Recognition of Serratia H-NS by a helical minibinder

Target, a Serratia H-NS histone family protein: MDLQSVKTHLESLTVSDAKRFISDLETFVVELEERGKKEAALAIKKRAEEAGLTVDELFKFLGGIGAMKLKKEGGKRTSTTFDFLYKGKQYIFNRSGRESAEVAEICKLLNLEDKKALVSLLSSNKHKELGITDLEITTN

Starting binder, 81 residues: SNYYYYFAENLLDNALKILKKEKDLKKKVALSEIGIITISYLLRMARRESPDPELDEAFKDLIEDLEILRDYYRAKYAEQQ

This is the structural model for those sequences.
Amino acid sequence: MDLQSVKTHLESLTVSDAKRFISDLETFVVELEERGKKEAALAIKKRAEEAGLTVDELFKFLGGIGAMKLKKEGGKRTSTTFDFLYKGKQYIFNRSGRESAEVAEICKLLNLEDKKALVSLLSSNKHKELGITDLEITTN
Amino acid sequence: SNYYYYFAENLLDNALKILKKEKDLKKKVALSEIGIITISYLLRMARRESPDPELDEAFKDLIEDLEILRDYYRAKYAEQQ
């Protein structure tokens, strides 16, 4: 439907009916904007209830939003750390940062192209088939 | 400037910090999921108000940490069931 079709429809209406039509369209636009917010809120509520999260726990989790702090210039930026055993040897590395010699070694042993492939393998829970054990993924 | 990007960054940092301290695996699953839902919403609002392609790309990398944790916690929780 294009603008000309809308204009033609409006021309077929009384002024009163045309005003009502515009009002209904404005209401619908507001509903579209609210739909995304409602969907997110319901999904959050459902998961919180299913896990037994208290209102306090949820507010604590979300409560940093209002206390904005934009710049954290390369400082204490949290990242994930991978820790596992392969053939009796422990491997530990951060997702962020450059690929270490240790990471390059395990990628070669597992026939993986790079660190990104290793992270994908570990995060998708496909590592057990390759003999990786004791996987622990944490934050710094 | 665009407050939604600020809110998303603060939430991400706070979410990872709280997930580190949380000991209940069922709560870790829910909180990681809630974090992703909330950050995704904030980023949609940020792009709607004033898109910043450089920040959008940076957040794709940052939210990956939370997505990795969500998948990890889900897998561990399923193993305990």

The site has two faces. Binder helices 1 and 2 meet a largely hydrophobic helical patch around target Ile44 and Phe61, while helix 3 lies against target Thr80, Arg95 and Ile137. All structures and binding outcomes here are computed, not measured. Replacements are always in the binder, and each step starts from the incumbent, the best design so far.

Step 1. The replacements are p.Phe7Met, p.Leu31Tyr, p.Leu62Ala and p.Tyr72Ile. Phe7 has no steady partner, Leu31 touches target Leu53 and Phe61, Leu62 meets target Arg77, and Tyr72 covers target residues 135–137. This sequence is predicted to bind about as tightly as the incumbent, which stays. Tyr31 keeps both partners and Met7 reaches target Ile65, perhaps offsetting the smaller footprints of Ala62 and Ile72.

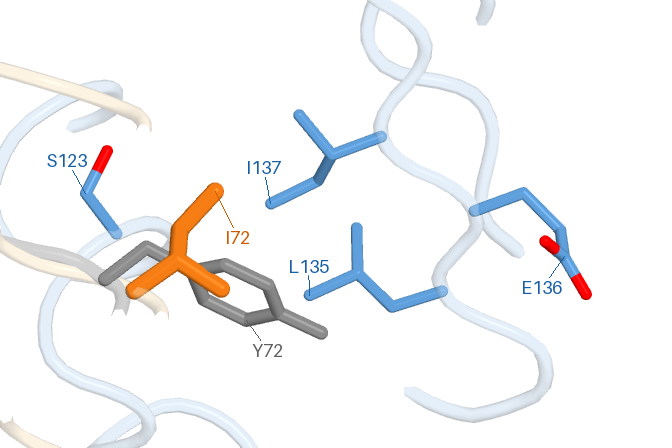
Position 72 in p.Tyr72Ile beside target Leu135, Glu136 and Ile137, with the old side chain gray, the new orange and target residues blue. Here and below, any dashes link polar atoms that lie close in one sampled model; the discussion ignores those that don't recur across predictions.

Step 2. Here p.Tyr6Ile, p.Asn10Leu, p.Ala15Tyr and p.Tyr72Thr alter residues touching, respectively, target Leu70, the Lys69 backbone, Phe61 and residues 135–137. Predicted binding is far weaker than the incumbent's. No reliable arrangement emerges, so crowding by Tyr15 and the loss of two aromatic rings remain conjectural causes.

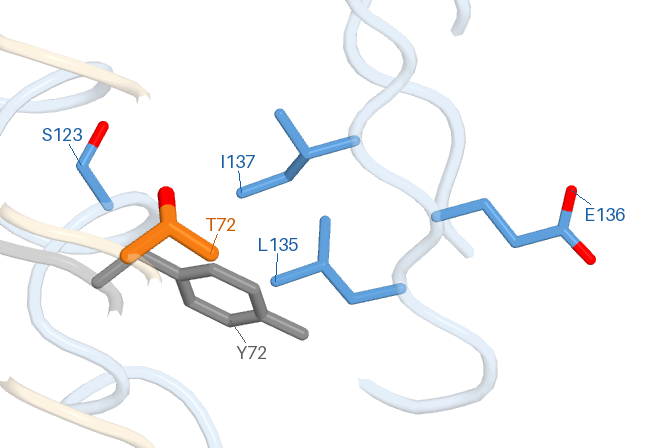
The p.Tyr72Thr replacement near target Leu135, Glu136 and Ile137.

Step 3. The set is p.Lys26Glu, p.Tyr41Trp and p.Asp65Glu. Lys26 touches target Glu50 and Ala51, Tyr41 rests on target Lys37, and Asp65 bonds to target Thr80 and Arg95. These replacements strengthen modelled binding, and all are carried forward. Trp41 adds target Ala40, while the longer Glu65 keeps its salt bridge and adds hydrogen bonds to target Ser79 and the Thr80 backbone. Either gain could contribute.

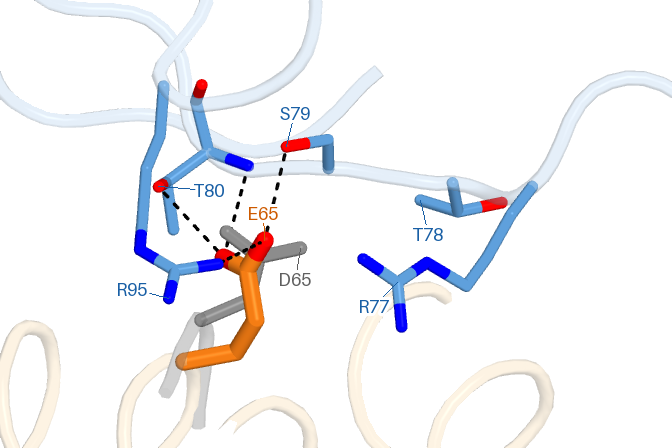
The p.Asp65Glu replacement with target Ser79, Thr80 and Arg95.

Step 4. This variant combines p.Leu16Gln, p.Lys17Arg, p.Lys20Phe and p.Lys27Glu. Leu16 lies against target Thr78 and Thr139, Lys17 and Lys20 contribute little contact, and Lys27 pairs with target Glu57. The predicted interaction is greatly weakened. Glu27 now faces a like charge, a plausible penalty, and neither Arg17 nor Phe20 finds a partner.

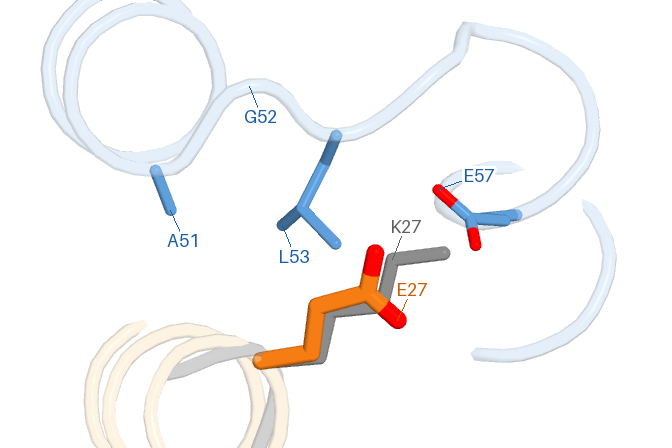
The p.Lys27Glu replacement beside target Leu53 and Glu57.

Step 5. Next come p.Asp13Pro, p.Ala15Ser and p.Arg48Tyr. Asp13 pairs with target Lys72, Ala15 sits on target Phe61, and Arg48 grazes target Leu32 and Glu33. The modelled complex is less stable. Ser15 bonds to the target Phe61 backbone and Tyr48 meets target Val29 and Glu33, but Pro13 forfeits the salt bridge. Lacking an amide hydrogen, proline may also distort helix 1.

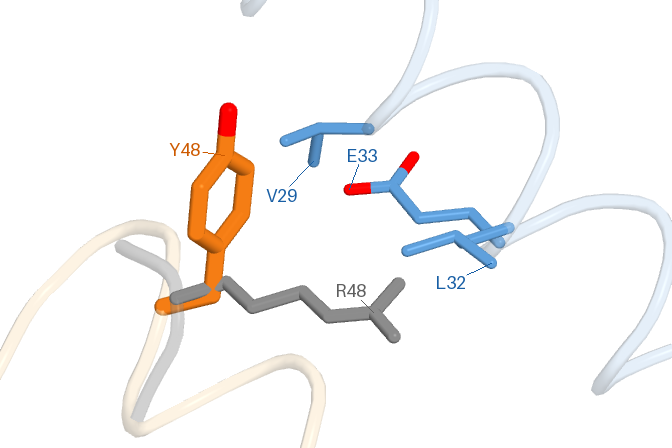
The p.Arg48Tyr replacement with target Val29, Leu32 and Glu33.

Step 6. The replacements p.Glu9Asp, p.Asn10Lys, p.Leu16Lys and p.Tyr72Lys affect a slight contact with target Arg77 and packing on target Lys69, Thr78/Thr139 and Glu136/Ile137, respectively. This sequence is expected to bind much more loosely. The binder shifts, none of the new residues holds a steady contact, and Asp61 and Glu64 lose target Arg95. Three added lysines may collectively suit this basic neighborhood poorly.

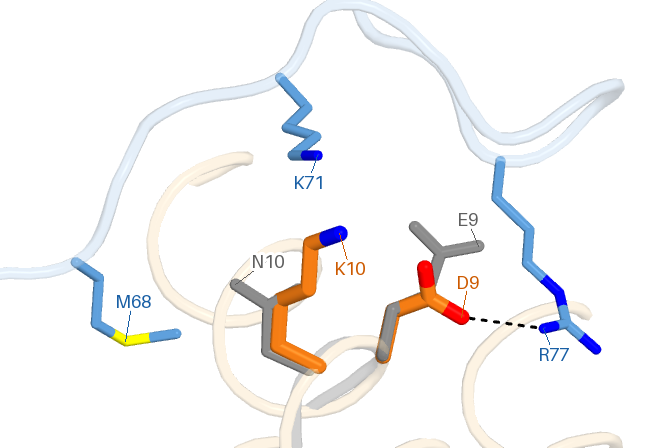
The p.Asn10Lys and p.Glu9Asp replacements near target Met68, Lys71 and Arg77, with the old binder superposed on the new pose.

Step 7. The set is p.Glu9Gln, p.Leu16Lys, p.Trp41Tyr and p.Glu65Asp, the last two restoring starting residues. Glu9 skims target Arg77, Leu16 meets target Thr78 and Thr139, Trp41 covers target Lys37 and Ala40, and Glu65 bonds to target Ser79, Thr80 and Arg95. Predicted binding is stronger, and this variant becomes the incumbent. Gln9, Asn10 and Asp13 engage target Arg77. Lys16 preserves the packing while donating hydrogen bonds to target Thr78 and Thr80, which leucine's side chain cannot do. These polar contacts probably help, although step 6 shows that Lys16 depends on its context.

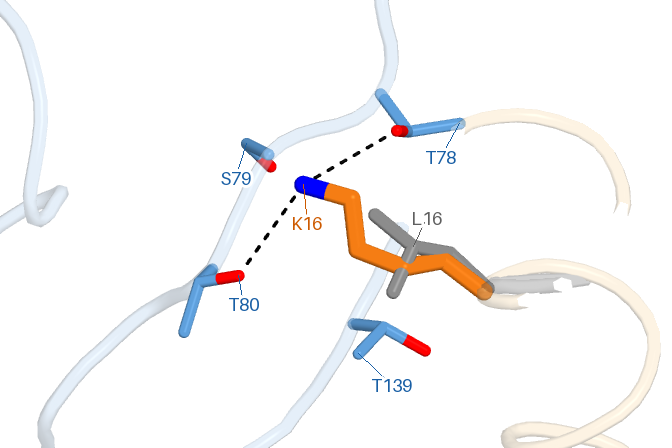
The p.Leu16Lys replacement among target Thr78, Thr80 and Thr139.

Step 8. This variant carries p.Asp13Asn, p.Arg44Leu and p.Asp61Ala. Asp13 bonds to target Arg77 and Thr78, Arg44 brushes target Gly36, and Asp61 pairs with target Arg95. Together they weaken computed binding. Asn13 retains target Thr78, but Leu44 and Ala61 have no steady partners. Removing two carboxylates costs two salt bridges, the likeliest explanation.

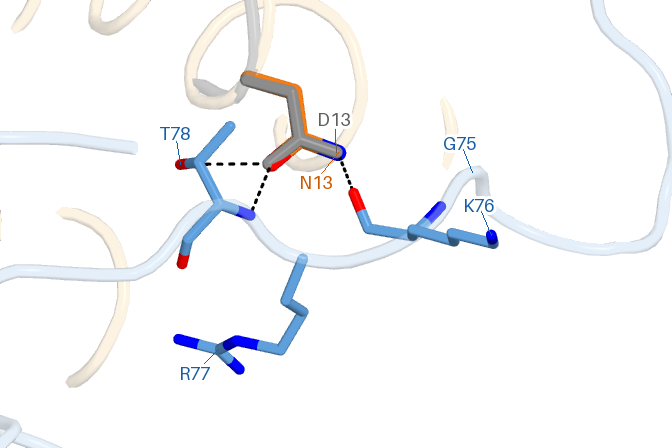
The p.Asp13Asn replacement beside target Arg77 and Thr78.

Step 9. The replacements are p.Tyr6Leu, p.Phe7Met, p.Leu31Phe and p.Tyr72Ile. Tyr6 and Phe7 now cover target Ile65, Met68 and residues 70–72, Leu31 meets target Leu53 and Phe61, and Tyr72 meets target Glu136 and Ile137. The modelled interaction is weakened. Phe31 and Ile72 still pack, but Leu6 loses contact and Met7 keeps only target Ile65. Since Met7 and Ile72 were tolerated in step 1, losing Tyr6 is a reasonable suspect, though the background has also changed.

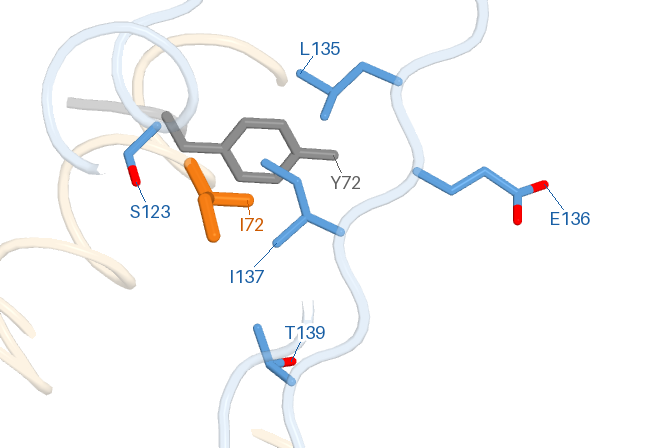
The p.Tyr72Ile replacement with target Ser123, Glu136 and Ile137.

Step 10. Here p.Tyr6Glu, p.Asp13His, p.Asn14Glu and p.Asp65Glu are combined. Tyr6 touches target residues 70–72, Asp13 target Arg77 and Thr78, Asn14 the target backbone at Lys60 and Phe61, and Asp65 target Thr80 and Arg95. The predicted complex is far less stable. Glu65 keeps its partners, but Glu6 scarcely makes contact, His13 loses the salt bridge, and Glu14 lets go. A carboxylate cannot replace an amide as a donor to backbone carbonyls, which may explain the last loss.

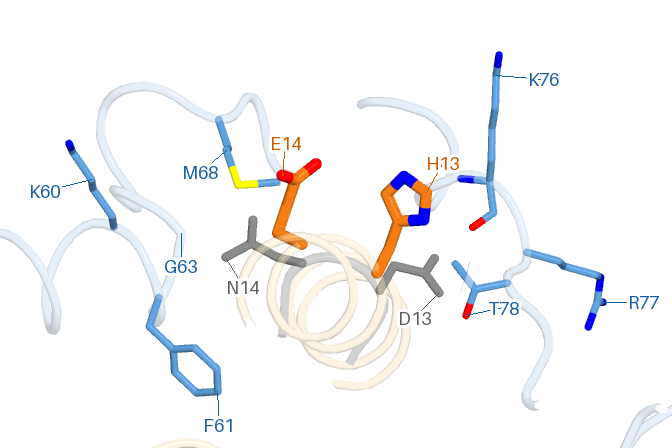
The p.Asp13His and p.Asn14Glu replacements near target Lys60, Phe61, Arg77 and Thr78.

Step 11. The set is p.Tyr3Arg, p.Val29Ala, p.Gly35Ala and p.Asp65Leu. The first three positions only graze target Leu70, Arg47 and Phe61, whereas Asp65 bonds to target Thr80 and Arg95. This sequence is predicted to bind far more loosely. Ala35 settles on target Phe61 and Leu65 on target Thr78, Ser79 and Thr139, but nonpolar packing apparently cannot replace the carboxylate's hydrogen bond and salt bridge.

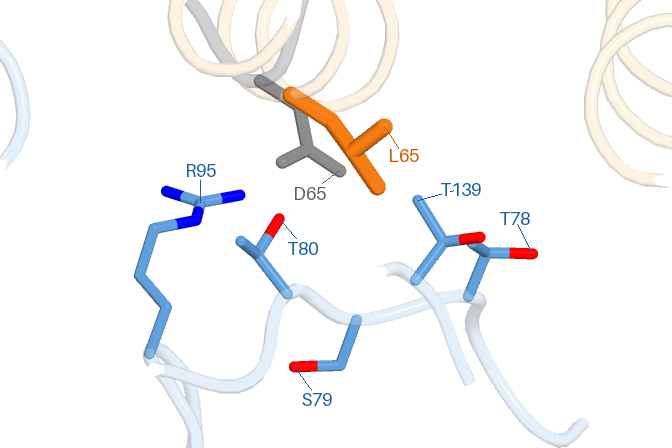
The p.Asp65Leu replacement among target Thr78, Thr80, Arg95 and Thr139.

Step 12. This variant contains p.Asn10Gln, p.Lys16Ser and p.Glu22Arg. Asn10 bonds to target Arg77, Lys16 bonds to target Thr78, Thr80 and Thr139, and Glu22 sits near the like-charged target Glu57. Computed binding is weaker than the incumbent's. Arg22 gains a salt bridge, but Gln10 turns to target Met68 and Leu70, and the short Ser16 only packs on target Thr139. The lost hydrogen bonds seem to outweigh the new charge pair.

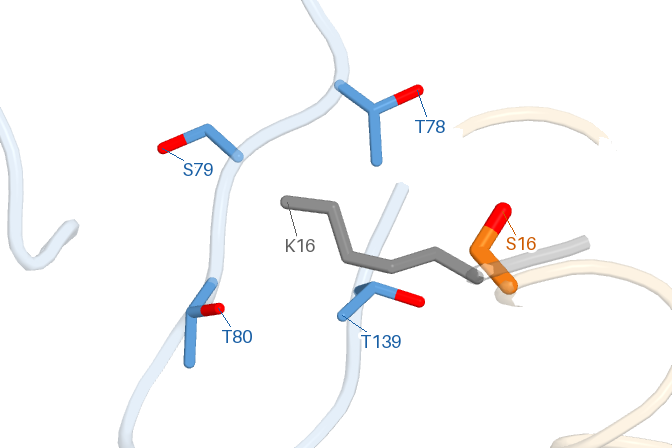
The p.Lys16Ser replacement with target Thr78, Thr80 and Thr139.

Step 13. Next are p.Asn14Asp, p.Lys16Ile, p.Glu22Gln and p.Ile34Ser. Asn14 bonds to the target backbone, Lys16 to the three target threonines, and Glu22 neighbors target Glu57. Ile34 nestles among target Ile44, Arg47, Ala48, Leu58 and Phe61. The replacements sharply weaken predicted binding, leaving no trustworthy model of the complex. A small polar serine would underfill that hydrophobic pocket, and two hydrogen-bond donors disappear alongside it.

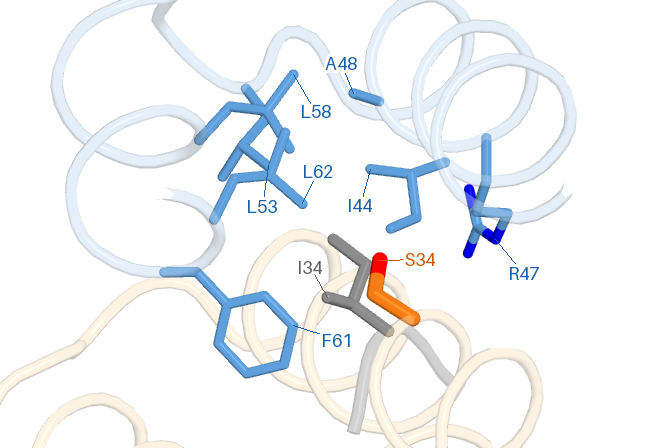
The p.Ile34Ser replacement among target Ile44, Ala48, Leu58 and Phe61.

Step 14. The replacements are p.Lys27Asp, p.Ala30Asp, p.Asp65His and p.Ile68Asn. Lys27 pairs with target Glu57, Ala30 touches target Arg47, Asp65 bonds to target Thr80 and Arg95, and Ile68 lies against target Phe82, Arg95, Val119 and Ser123. The modelled interaction is greatly weakened. Placement becomes uncertain, but removing two salt bridges and putting an amide on a nonpolar patch could each do harm.

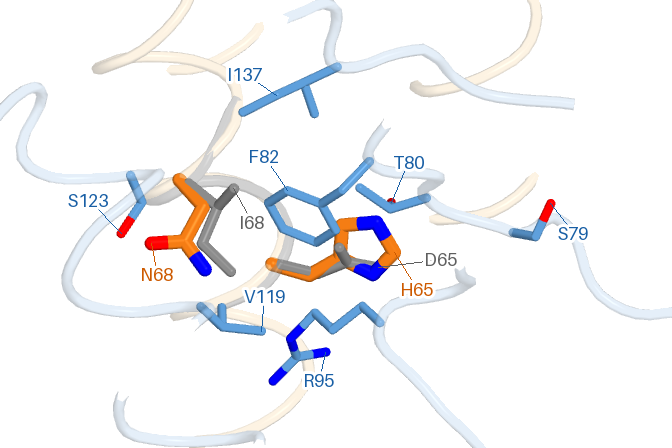
The p.Ile68Asn and p.Asp65His replacements near target Thr80, Phe82, Arg95 and Val119, with the variant superposed on the earlier pose.

Step 15. The set is p.Leu11Phe, p.Lys20Gly, p.Asp65Glu and p.Ala75Asn. Leu11 grazes target Leu62, Lys20 skims target Thr139 and Asn140, Asp65 holds target Thr80 and Arg95, and Ala75 touches target Asn125. The predicted complex is more stable, and all four enter the incumbent. Phe11 spreads over target Phe61, Leu62 and Ile65, Gly20 bonds through its backbone to target Thr139, and Asn75 bonds to the target Ser123 backbone. Glu65 keeps the same partners, so the other three more likely share the gain.

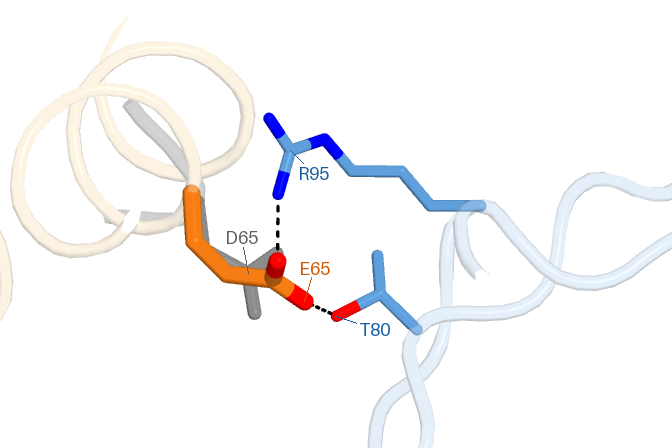
The p.Asp65Glu replacement with target Thr80 and Arg95.

Step 16. This variant combines p.Asp13Asn, p.Ile34Leu, p.Glu64Trp and p.Tyr72Asp. Asp13 bonds to target Thr78, Ile34 fills its pocket, Glu64 pairs with target Arg95, and Tyr72 covers target residues 135–137. This sequence is expected to bind much more loosely, and no dependable arrangement is found. Losing a salt bridge and placing aspartate near target Glu136 are plausible causes; the effect of Leu34 cannot be separated.

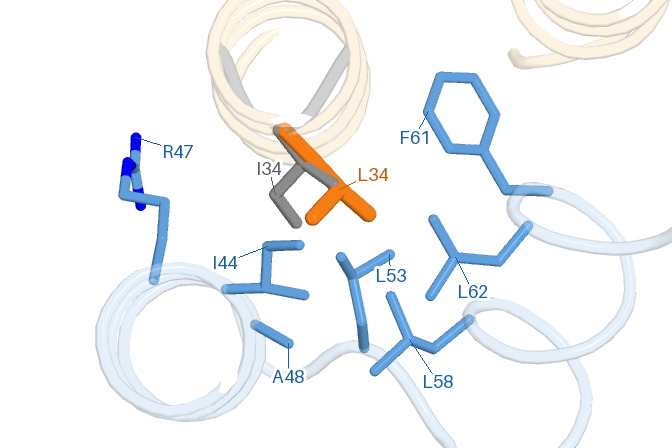
The p.Ile34Leu replacement among target Ile44, Leu58 and Phe61, with the variant superposed on the earlier pose.

The best design comes from step 15, with a confidently modelled interface and predicted binding far stronger than at the start: SNYYYYFAQNFLDNAKKILGKEKDLEKKVALSEIGIITISYLLRMARRESPDPELDEAFKDLIEELEILRDYYRNKYAEQQ

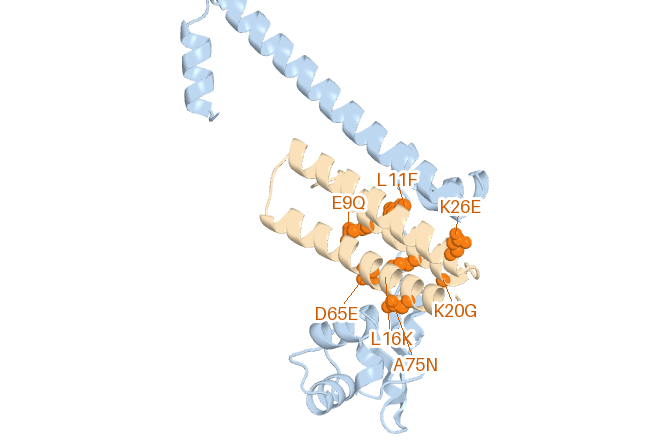
The final complex, with the target pale blue, the binder pale orange and side chains differing from the start as orange spheres.

The predictions favor a binder that holds both faces, although grouped replacements leave individual contributions uncertain. On the helical patch, they favor hydrophobic Phe11, Leu31 and Ile34 around target Phe61, with Lys27 opposite target Glu57. Helix 1 benefits from aromatic Tyr6 and Phe7 against the target loop, an amide at 14 for the target backbone, and Asp13 and Lys16 for the target threonines. Helix 3 calls for carboxylates at 61, 64 and 65 around target Arg95, with either aspartate or glutamate serving at 65. It also calls for hydrophobic bulk at 68 and 72, while Asn75 adds a hydrogen bond. The models disfavor proline within helix 1, an acid at 27, loss of the charge at 65, and small polar or charged residues at 34, 68 or 72.